# Fitting a helical minibinder to methylmalonyl-CoA epimerase

How does a small helical protein grip a surface where charged side chains, nonpolar patches and exposed backbone lie side by side? This site on bacterial methylmalonyl-CoA epimerase combines strands bearing glutamate, arginine and tyrosine with a loop rich in proline and glycine. Covering its nonpolar parts can favor binding, but any polar group stripped of water needs a new partner.

All structures here are computed, and effects on binding are estimated from those models rather than measured.

Target sequence: MKVKRIEHVAIAVKSMAKAREIFEHKLGLTFEYEEHLPQYNTKLAMFPVGESYIELLESDRADTETSKWIAENGEGLFHICLEVEDIEAALAELKAKGIKLVDEKPRLGHANSRIAFLDPQSTNNVVIELVELPPGAEGHAAAR

Starting binder, 94 residues: SEYDEIKGELEAAEAFIRRFAALFLRDPERYKELAAEFAAASGLSEDDVHFVLMGHINLFRLSPERKEEHRRFLVENRDRVRPLLAKLREIFGN

Here is the predicted structure of the unmutated complex.
């Protein structure tokens, strides 16, 4: 398994509007896009920083992963997402190395990606997401 | 315009494009096989097949420069994009 980059750092927030006032307008991060993920009842906003995104996550339902995390921890740093070449191979390798998985199989993520979460007990209490992006979603920058 | 025509054809095929896109999660080997078939049917490279199809359904994520690249690519290659869409309809259209 090879980690290609940190794809995003996720920040759980109660109000997208209030958070964007801080991150976009006061800190000066460039807004790139928002995406609504109806399968998770969650809205995200992506701000590119170098090779990575800052990802703001807002949910308006109490029973989502994001809302439960906020209820227990407050607003703040939620997880780090690592981009891998082949997520099924990565999960199999990590499992063979004794890493516990929250998601045994990939599920639908942002930008039609495949994602899976690791168990933070195996990773020093850091919530880690893996992502495999589909070809062509971001790969057409090369050779044009 | 030429762009309005080819964009309209992509919009008309969008349900089939999304069925293809869904294979990335559900059957990634089939996804790879179909990308190669689309390239063969159209004369586009596999990378260009992905750019046409994924660029369309993810257009909102593209920078203004990349949106313009996508627009120009569709116009300049519409004679290859049309066979691509025809093959897509053949595979997913029933």
């Amino acid at each position: 398994m090879k980690v290609k980059r940190i794809e995003h750092v996720a920040i759980a927030v109660k109000s997208m509007a209030k958070a964007r006032e801080i991150f976009e307008h006061k800190l000066g991060l460039t807004f790139e896009y928002e995406e609504h993920l109806p399968q998770y009842n969650t809205k995200l906003a992506m701000f590119p920083v170098g090779e990575s995104y800052i990802e703001l996550l807002e949910s308006d339902r109490a029973d989502t992963e994001t809302s439960k995390w906020i209820a227990e921890n407050g607003e703040g740093l939620f997880h780090i997402c690592l981009e891998v070449e082949d997520i099924e191979a990565a999960l199999a390798e990590l499992k063979a190395k004794g890493i516990k998985l929250v998601d045994e199989k990939p599920r639908l993520g942002h930008a039609n990606s495949r994602i899976a979460f690791l168990d933070p007990q195996s990773t020093n209490n850091v919530v880690i997401e893996l992502v495999e992006l589909p070809p062509g979603a971001e790969g057409h920058a090369a050779a044009r | 315009s030429e762009y309005d025509e080819i964009k309209g054809e992509l919009e008309a095929a969008e349900a089939f494009i999304r069925r293809f896109a869904a294979l990335f999660l559900r059957d990634p080997e089939r996804y790879k096989e179909l990308a190669a078939e689309f390239a063969a049917a159209s004369g586009l490279s596999e990378d260009d097949v992905h750019f046409v199809l994924m660029g369309h359904i993810n257009l909102f994520r593209l920078s203004p420069e990349r949106k313009e690249e996508h627009r120009r690519f569709l116009v300049e290659n519409r004679d290859r994009v049309r066979p691509l869409l025809a093959k897509l309809r053949e595979i997913f259209g029933n």

Each mutant is made from the current lead, the best design so far, and compared with it. Swaps arrive together, so an outcome belongs to the whole set. Residues are the binder's unless marked as the target's.

## Helices 1 and 3 against the target's strands and loops

What does L25F+P28K+D47N do to the starting design?

Prediction: The mutant underperforms in silico. Originally, L25 rests against target P106, R107, L108 and R114, P28 also meets target R114, and D47 has no steady partner. The mutant cannot be placed reliably. Phenylalanine may crowd the patch, and lysine may repel the arginine.

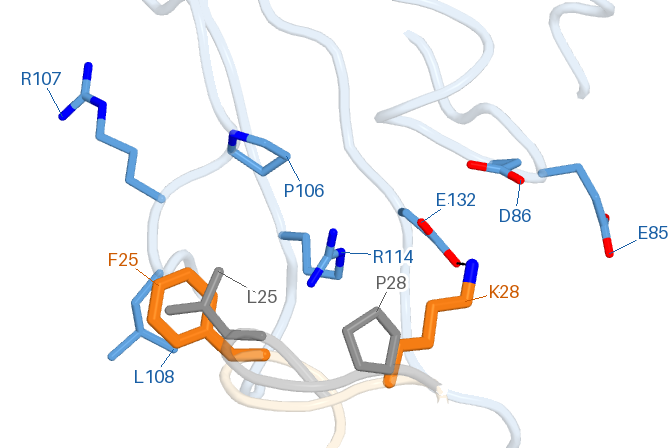
L25F+P28K near target L108 and R114, with old side chains in gray, new ones in orange and target residues in blue. Dashes in these pictures mark polar contacts in a single prediction; the description keeps to bonds found in a majority of the models.

How does F24Y+F51W+R61E fare?

Prediction: It is expected to reduce affinity sharply. F24 normally lies against target R114 and E132 through P135, while R61 hydrogen-bonds to target Y33 and touches target A111. F51 has no regular contact. No dependable complex emerges, perhaps partly because E61 brings negative charge to a glutamate-rich surface.

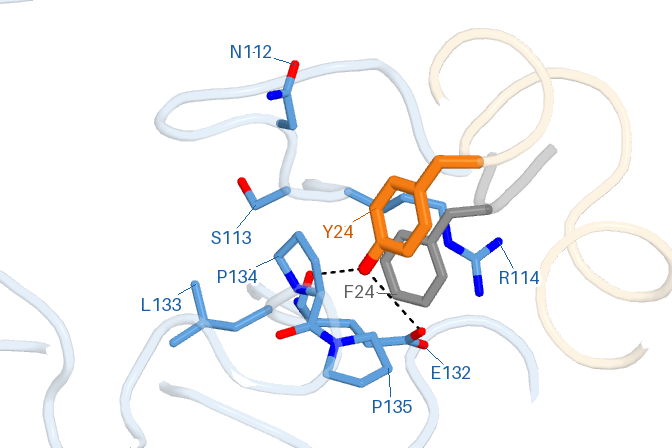
F24Y beside target R114, E132, P134 and P135.

What follows from F24V+L25D+R61H?

Prediction: Binding is far less likely, by the model. The new contacts are uncertain, but valine offers less surface than the F24 ring, aspartate puts charge where leucine meets target L108, and histidine lacks arginine's reach.

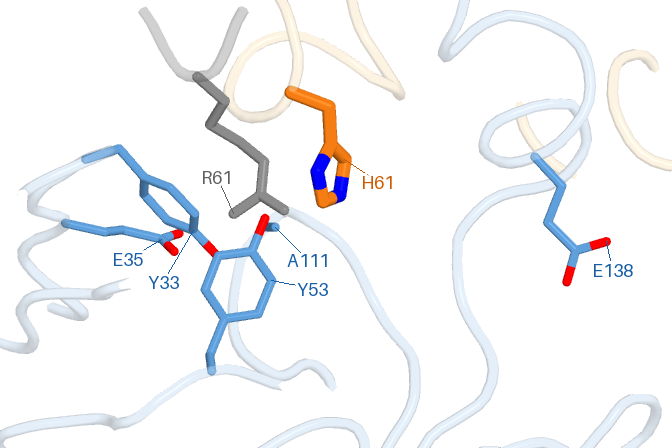
R61H near target Y33, E35 and A111.

How does F24S+Y31F+R61L compare?

Prediction: It underperforms by a wide margin in silico. Y31 only grazes target P134 and P135, so the likelier costs are losing the broad F24 ring and the R61 hydrogen bond to target Y33. With no settled binding geometry, this remains an inference.

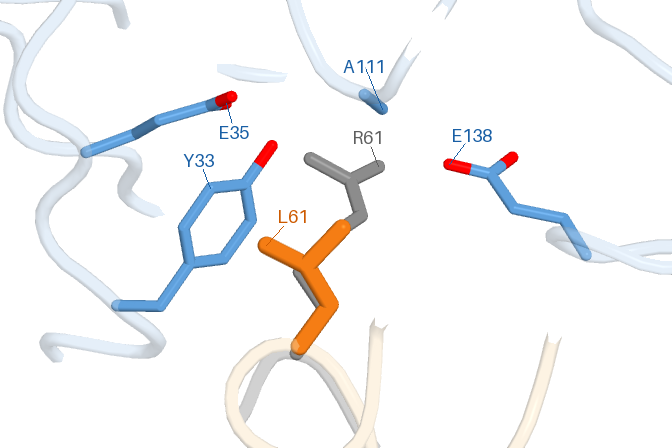
R61L near target Y33 and A111, with the mutant laid onto the earlier design's pose.

What happens with F24R+H50Q+F51Y?

Prediction: A large drop in affinity is expected. F24 and H50 both touch target P135 in the current lead, but the mutant finds no convincing position. Arginine at 24 could in principle pair with target E132, yet it would also sit beside target R114 and replace a ring well suited to proline.

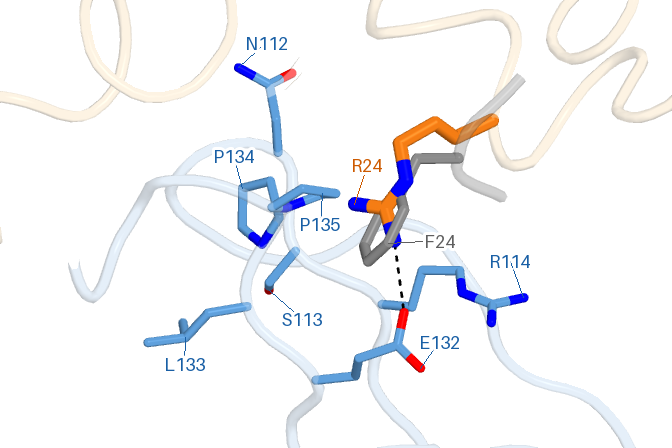
F24R among target R114, E132 and P135.

What is the effect of L25I+L62V+R66M?

Prediction: By the model, this mutant is much less likely to bind. L62 has no steady contact and R66 only brushes target E138, leaving L25 as the main interface residue changed. Isoleucine branches close to the backbone and may fit poorly against target L108 and R114, though the mutant's placement is too uncertain to tell.

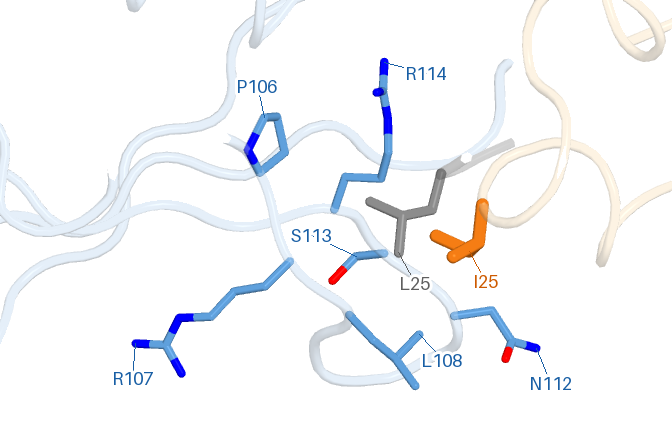
L25I facing target P106, R107, L108 and R114.

Where does L25A+H50N+I57A stand?

Prediction: It far outperforms the starting design in silico and becomes the current lead. A25 keeps target L108 and R114 while releasing target P106 and R107. N50 touches target P135 as histidine does, and A57 grazes target N112, where isoleucine has no steady contact.

Elsewhere, M54 now meets target N112 and P134, and F24 adds target S113. Hydrogen bonds from the A21 backbone to target N112 and from R61 to target Y33 disappear. Smaller side chains may let the helices settle more snugly, although no single swap can take the credit. All three are carried forward.

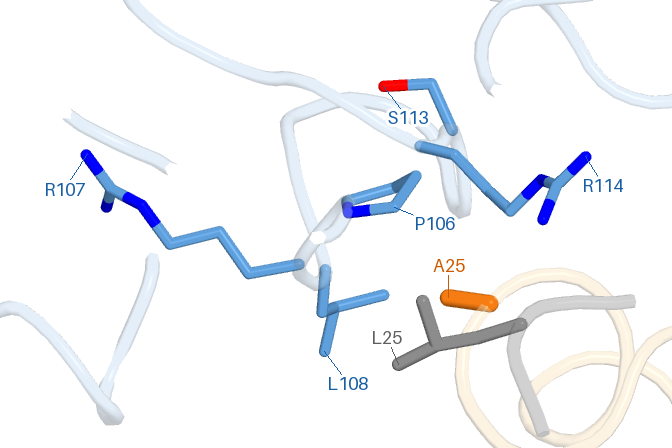
L25A alongside target P106, R107, L108 and R114.

## Helix 3 between the target's loops and Y33

What does F51Q+N58T+E69S do to the current lead?

Prediction: It is expected to reduce affinity. Q51 adds hydrogen bonds to target H140, which F51 simply leans on, and position 69 stays marginal. However, N58 hydrogen-bonds to target N112 and the backbone of target A111, whereas T58 bonds to the backbone of target A137. The new bonds may not make up for asparagine's hold on its loop.

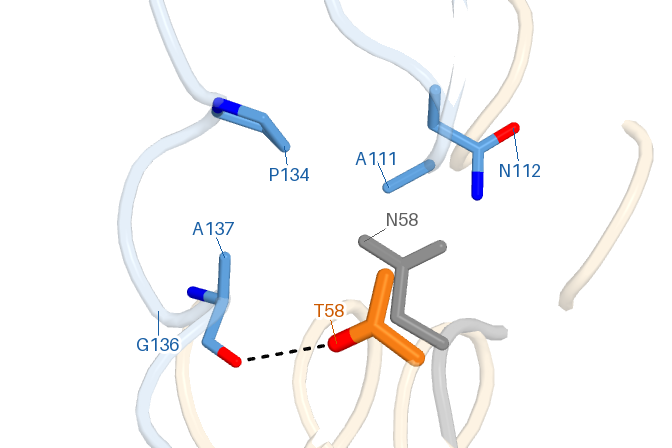
N58T near target A111, N112 and A137.

How does N50D+F60W+R61G perform?

Prediction: The mutant underperforms badly in silico. D50 still touches target P135, but W60 keeps only target E35 from the Y33 and E35 pair that F60 covers. In the current lead, R61 forms a salt bridge with target E7 and lies against target Y33 and A111. Glycine trades these for a backbone hydrogen bond with target E34, probably a poor exchange, and may also loosen the helix.

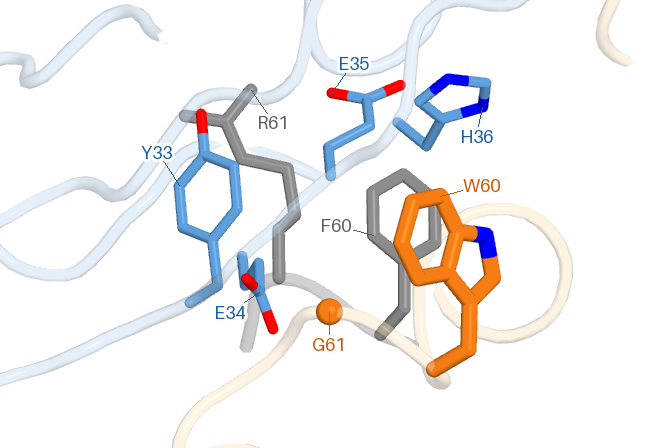
R61G+F60W near target Y33, E34 and E35, with the old binder laid onto the new pose.

What comes of F51Y+M54H+R61I?

Prediction: Modelled binding becomes far less likely. The current lead sets F51 against target H140 and M54 against target N112 and P134, while the mutant has no trustworthy placement. Histidine is more polar and less pliable than methionine, and isoleucine cannot form the salt bridge to target E7. Either could contribute.

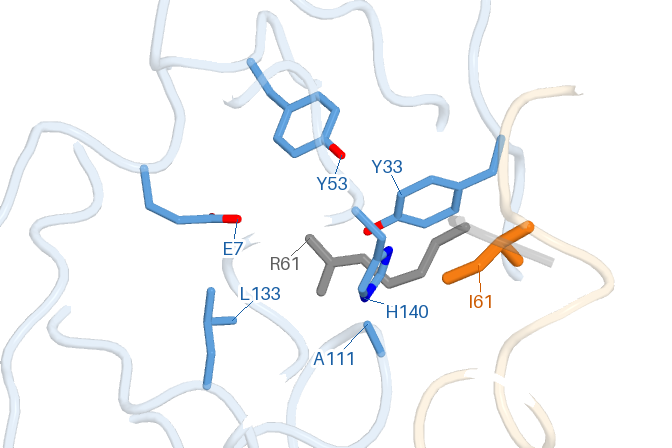
R61I near target E7, Y33 and A111.

## Helices 1 and 2 around target R114 and the prolines

What is the result of F24Y+Y31F+N50Q?

Prediction: Affinity is expected to fall. Y24 hydrogen-bonds to target E132 and the backbone of target L133, but gives up target P135. F31 also loses that proline, and Q50 only skims it. All three positions retreat from the same ring, suggesting that covering it matters more than the added bonds.

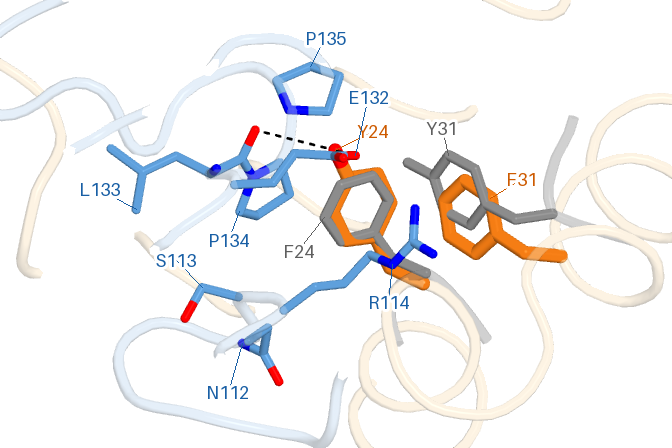
F24Y+Y31F beside target E132, L133, P134 and P135.

How does F24Q+A25Y+P28N turn out?

Prediction: In silico, it underperforms heavily. F24, A25 and P28 all touch target R114 in the current lead, and the mutant yields no reliable arrangement. Plausibly, glutamine cannot replace the aromatic surface at 24, and tyrosine needs more room than position 25 offers.

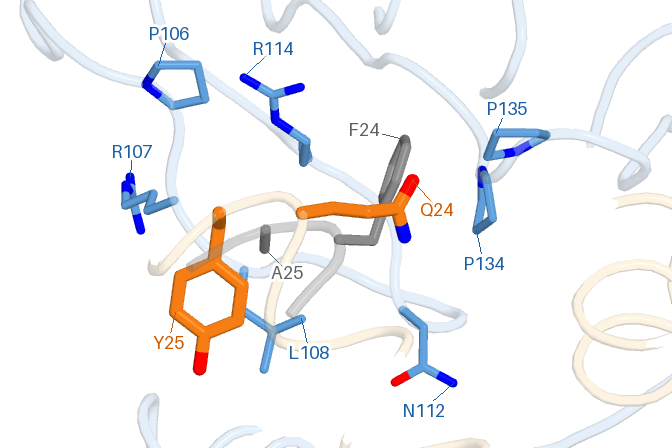
F24Q+A25Y near target L108, R114 and P135.

What should we expect from A21L+F24Y+F60I?

Prediction: A steep reduction in affinity is expected. L21 grazes target N112 just as alanine does. Y24 again bonds to target E132, this time losing target S113 and L133, while I60 shifts from target Y33 and E35 to target E32 and Y33. P28 leaves target R114, and N58 loses its bond to target N112. These scattered losses suggest a poorer seating overall, despite new R61 contacts with target Y33 and Y53.

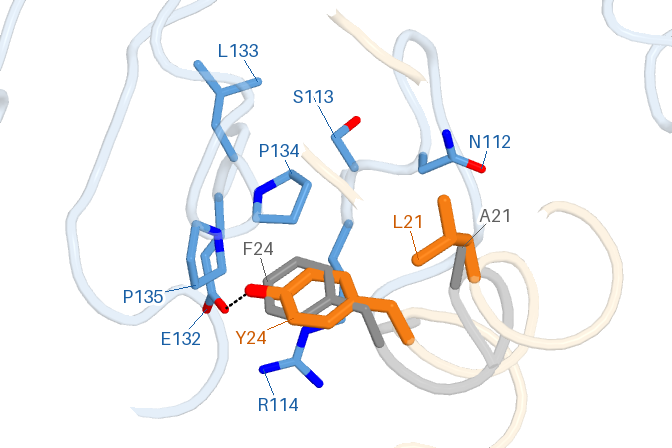
F24Y+A21L near target N112, R114 and E132.

What difference does A22K+R26L+P28L make?

Prediction: It is expected to enhance affinity, and the mutant becomes the current lead with all three swaps. K22 and L26 lightly touch target N112 and L108, respectively, where their predecessors have no steady contact. L28 touches target R114 less than proline does, and R61 regains its hydrogen bond to target Y33.

That bond also appears in losing mutants, so the contacts do not readily explain the gain. Removing arginine near an arginine-bearing patch, or changing the backbone at the start of helix 2, might help.

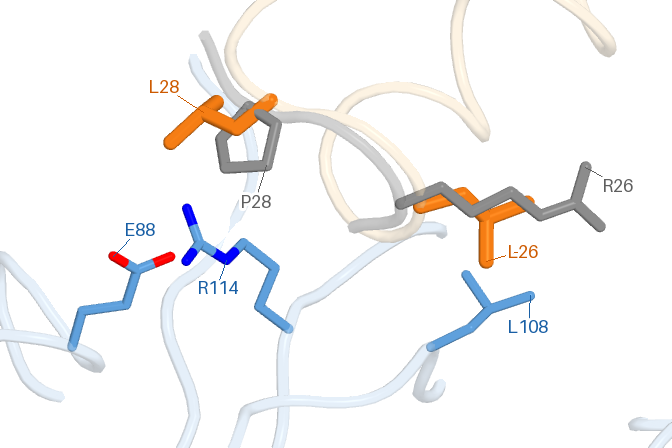
P28L+R26L near target L108 and R114.

## The margins of the interface

How does D4E+D47K+F73L measure up?

Prediction: The mutant is less likely to bind, by the model. None of these positions holds a steady target contact before or after, so contacts offer no explanation. The charge reversal or altered packing within the binder could be responsible.

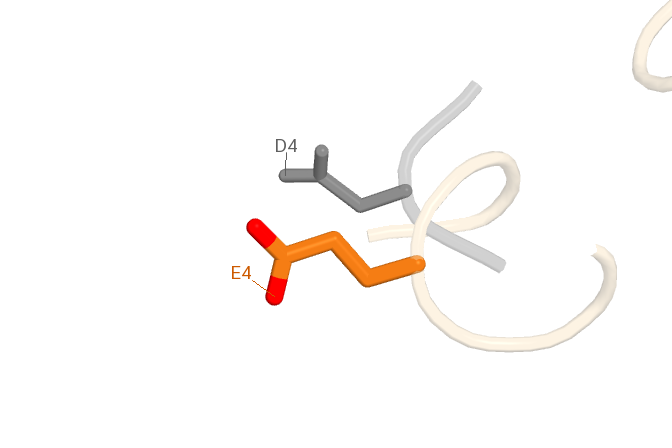
D4E, with no target residue close enough to be drawn.

And what of E29P+D47K+L88V?

Prediction: It underperforms the current lead in silico. Again, neither old nor new residues engage the target steadily, though R61 loses its bond to target Y33. Proline may disturb helix 2. D47K is shared with the previous mutant but is never tested alone.

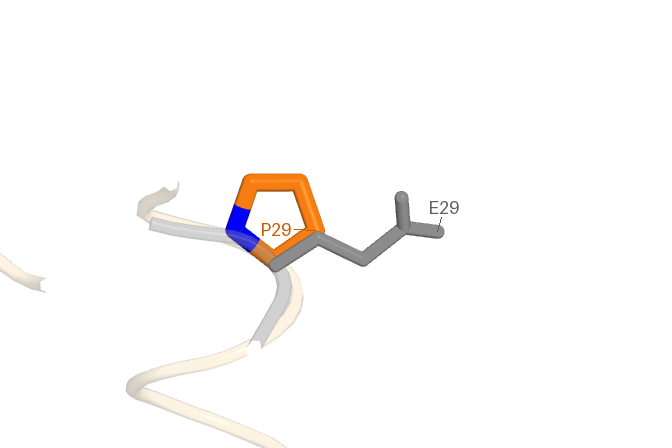
E29P, with no target residue within drawing distance.

## The patches at target L108 and Y33

What does A25K+Y31D+L62I bring?

Prediction: Expected affinity is greatly reduced. In the current lead, A25 sits against target L108 and R114, Y31 brushes target P135, and L62 meets target A137. The mutant's position is unresolved, but a long, positive lysine beside target R114 seems a mismatch in both size and charge.

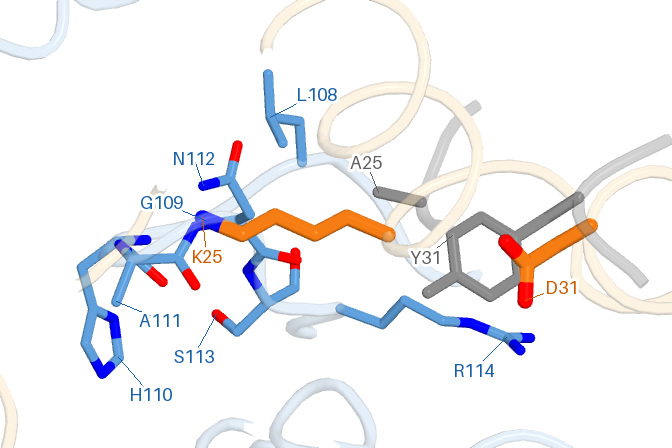
A25K+Y31D with target L108, N112 and R114, the mutant laid onto the earlier design's pose.

How does the complex respond to F24Q+F60P+R61Y?

Prediction: The model makes binding much less likely. Q24 bonds to the backbone of target N112 but loses target E132 and L133. P60 scarcely reaches target Y33, leaves target E35 and may distort helix 3. Y61 lies against target Y33, E35 and A111 without arginine's salt bridge or hydrogen bond. Both ends of the interface probably suffer, and the current lead stands.

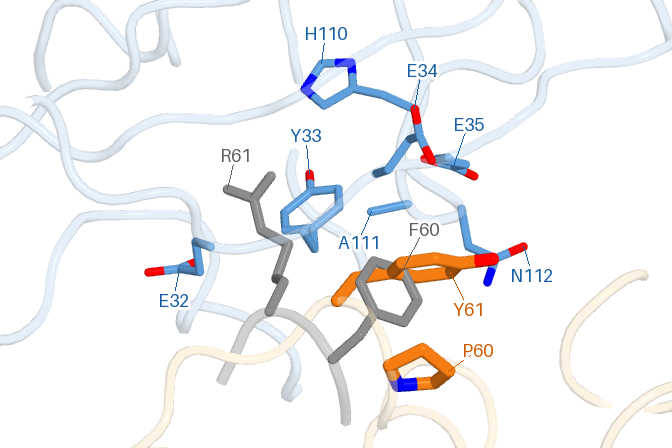
R61Y+F60P near target Y33, E35 and A111.

## The whole interface

The best design overall carries A22K+L25A+R26L+P28L+H50N+I57A. It far outperforms the start in silico, and its interface is predicted with confidence.

Final sequence: SEYDEIKGELEAAEAFIRRFAKLFALDLERYKELAAEFAAASGLSEDDVNFVLMGHANLFRLSPERKEEHRRFLVENRDRVRPLLAKLREIFGN

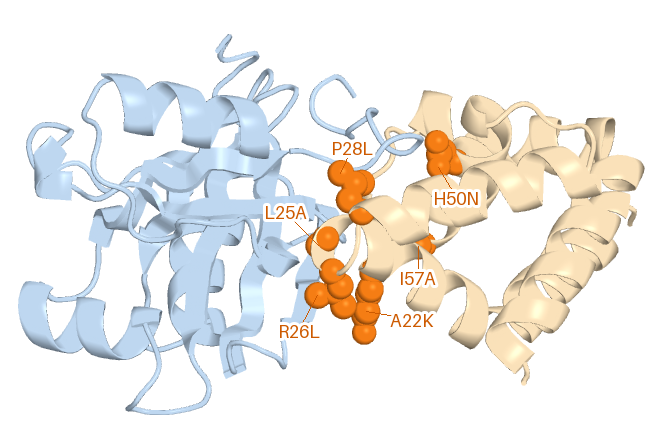
The final complex, with the target in pale blue, the binder in pale orange and side chains that differ from the start as orange spheres.

What does this target want from a binder? On helix 1, the predictions favor phenylalanine at 24, spread over target R114 and E132 through P135, beside a small alanine at 25 against target L108 and R114. Nearby, K22, L26 and L28 are favored as a set, although their contacts are light.

On helix 3, they favor compact N50 against target P135, flexible, nonpolar M54 against target N112 and P134, and a small A57. The N58 amide supplies hydrogen bonds to target A111 and N112. F60 covers target Y33 and E35, while R61 combines reach, a salt bridge to target E7 and a hydrogen bond to target Y33, despite the nearby positive charge of target R5. Beyond that helix, L62 and S63 touch target A137 and H140, respectively, and R66 pairs with target E138.

The predictions disfavor every mutant that replaces F24, F60 or R61, and those that bring bulky, branched or charged side chains to 25, although other swaps always accompany these. They also argue against trading established packing for extra hydrogen bonds, or assuming that positions away from the interface can be changed freely.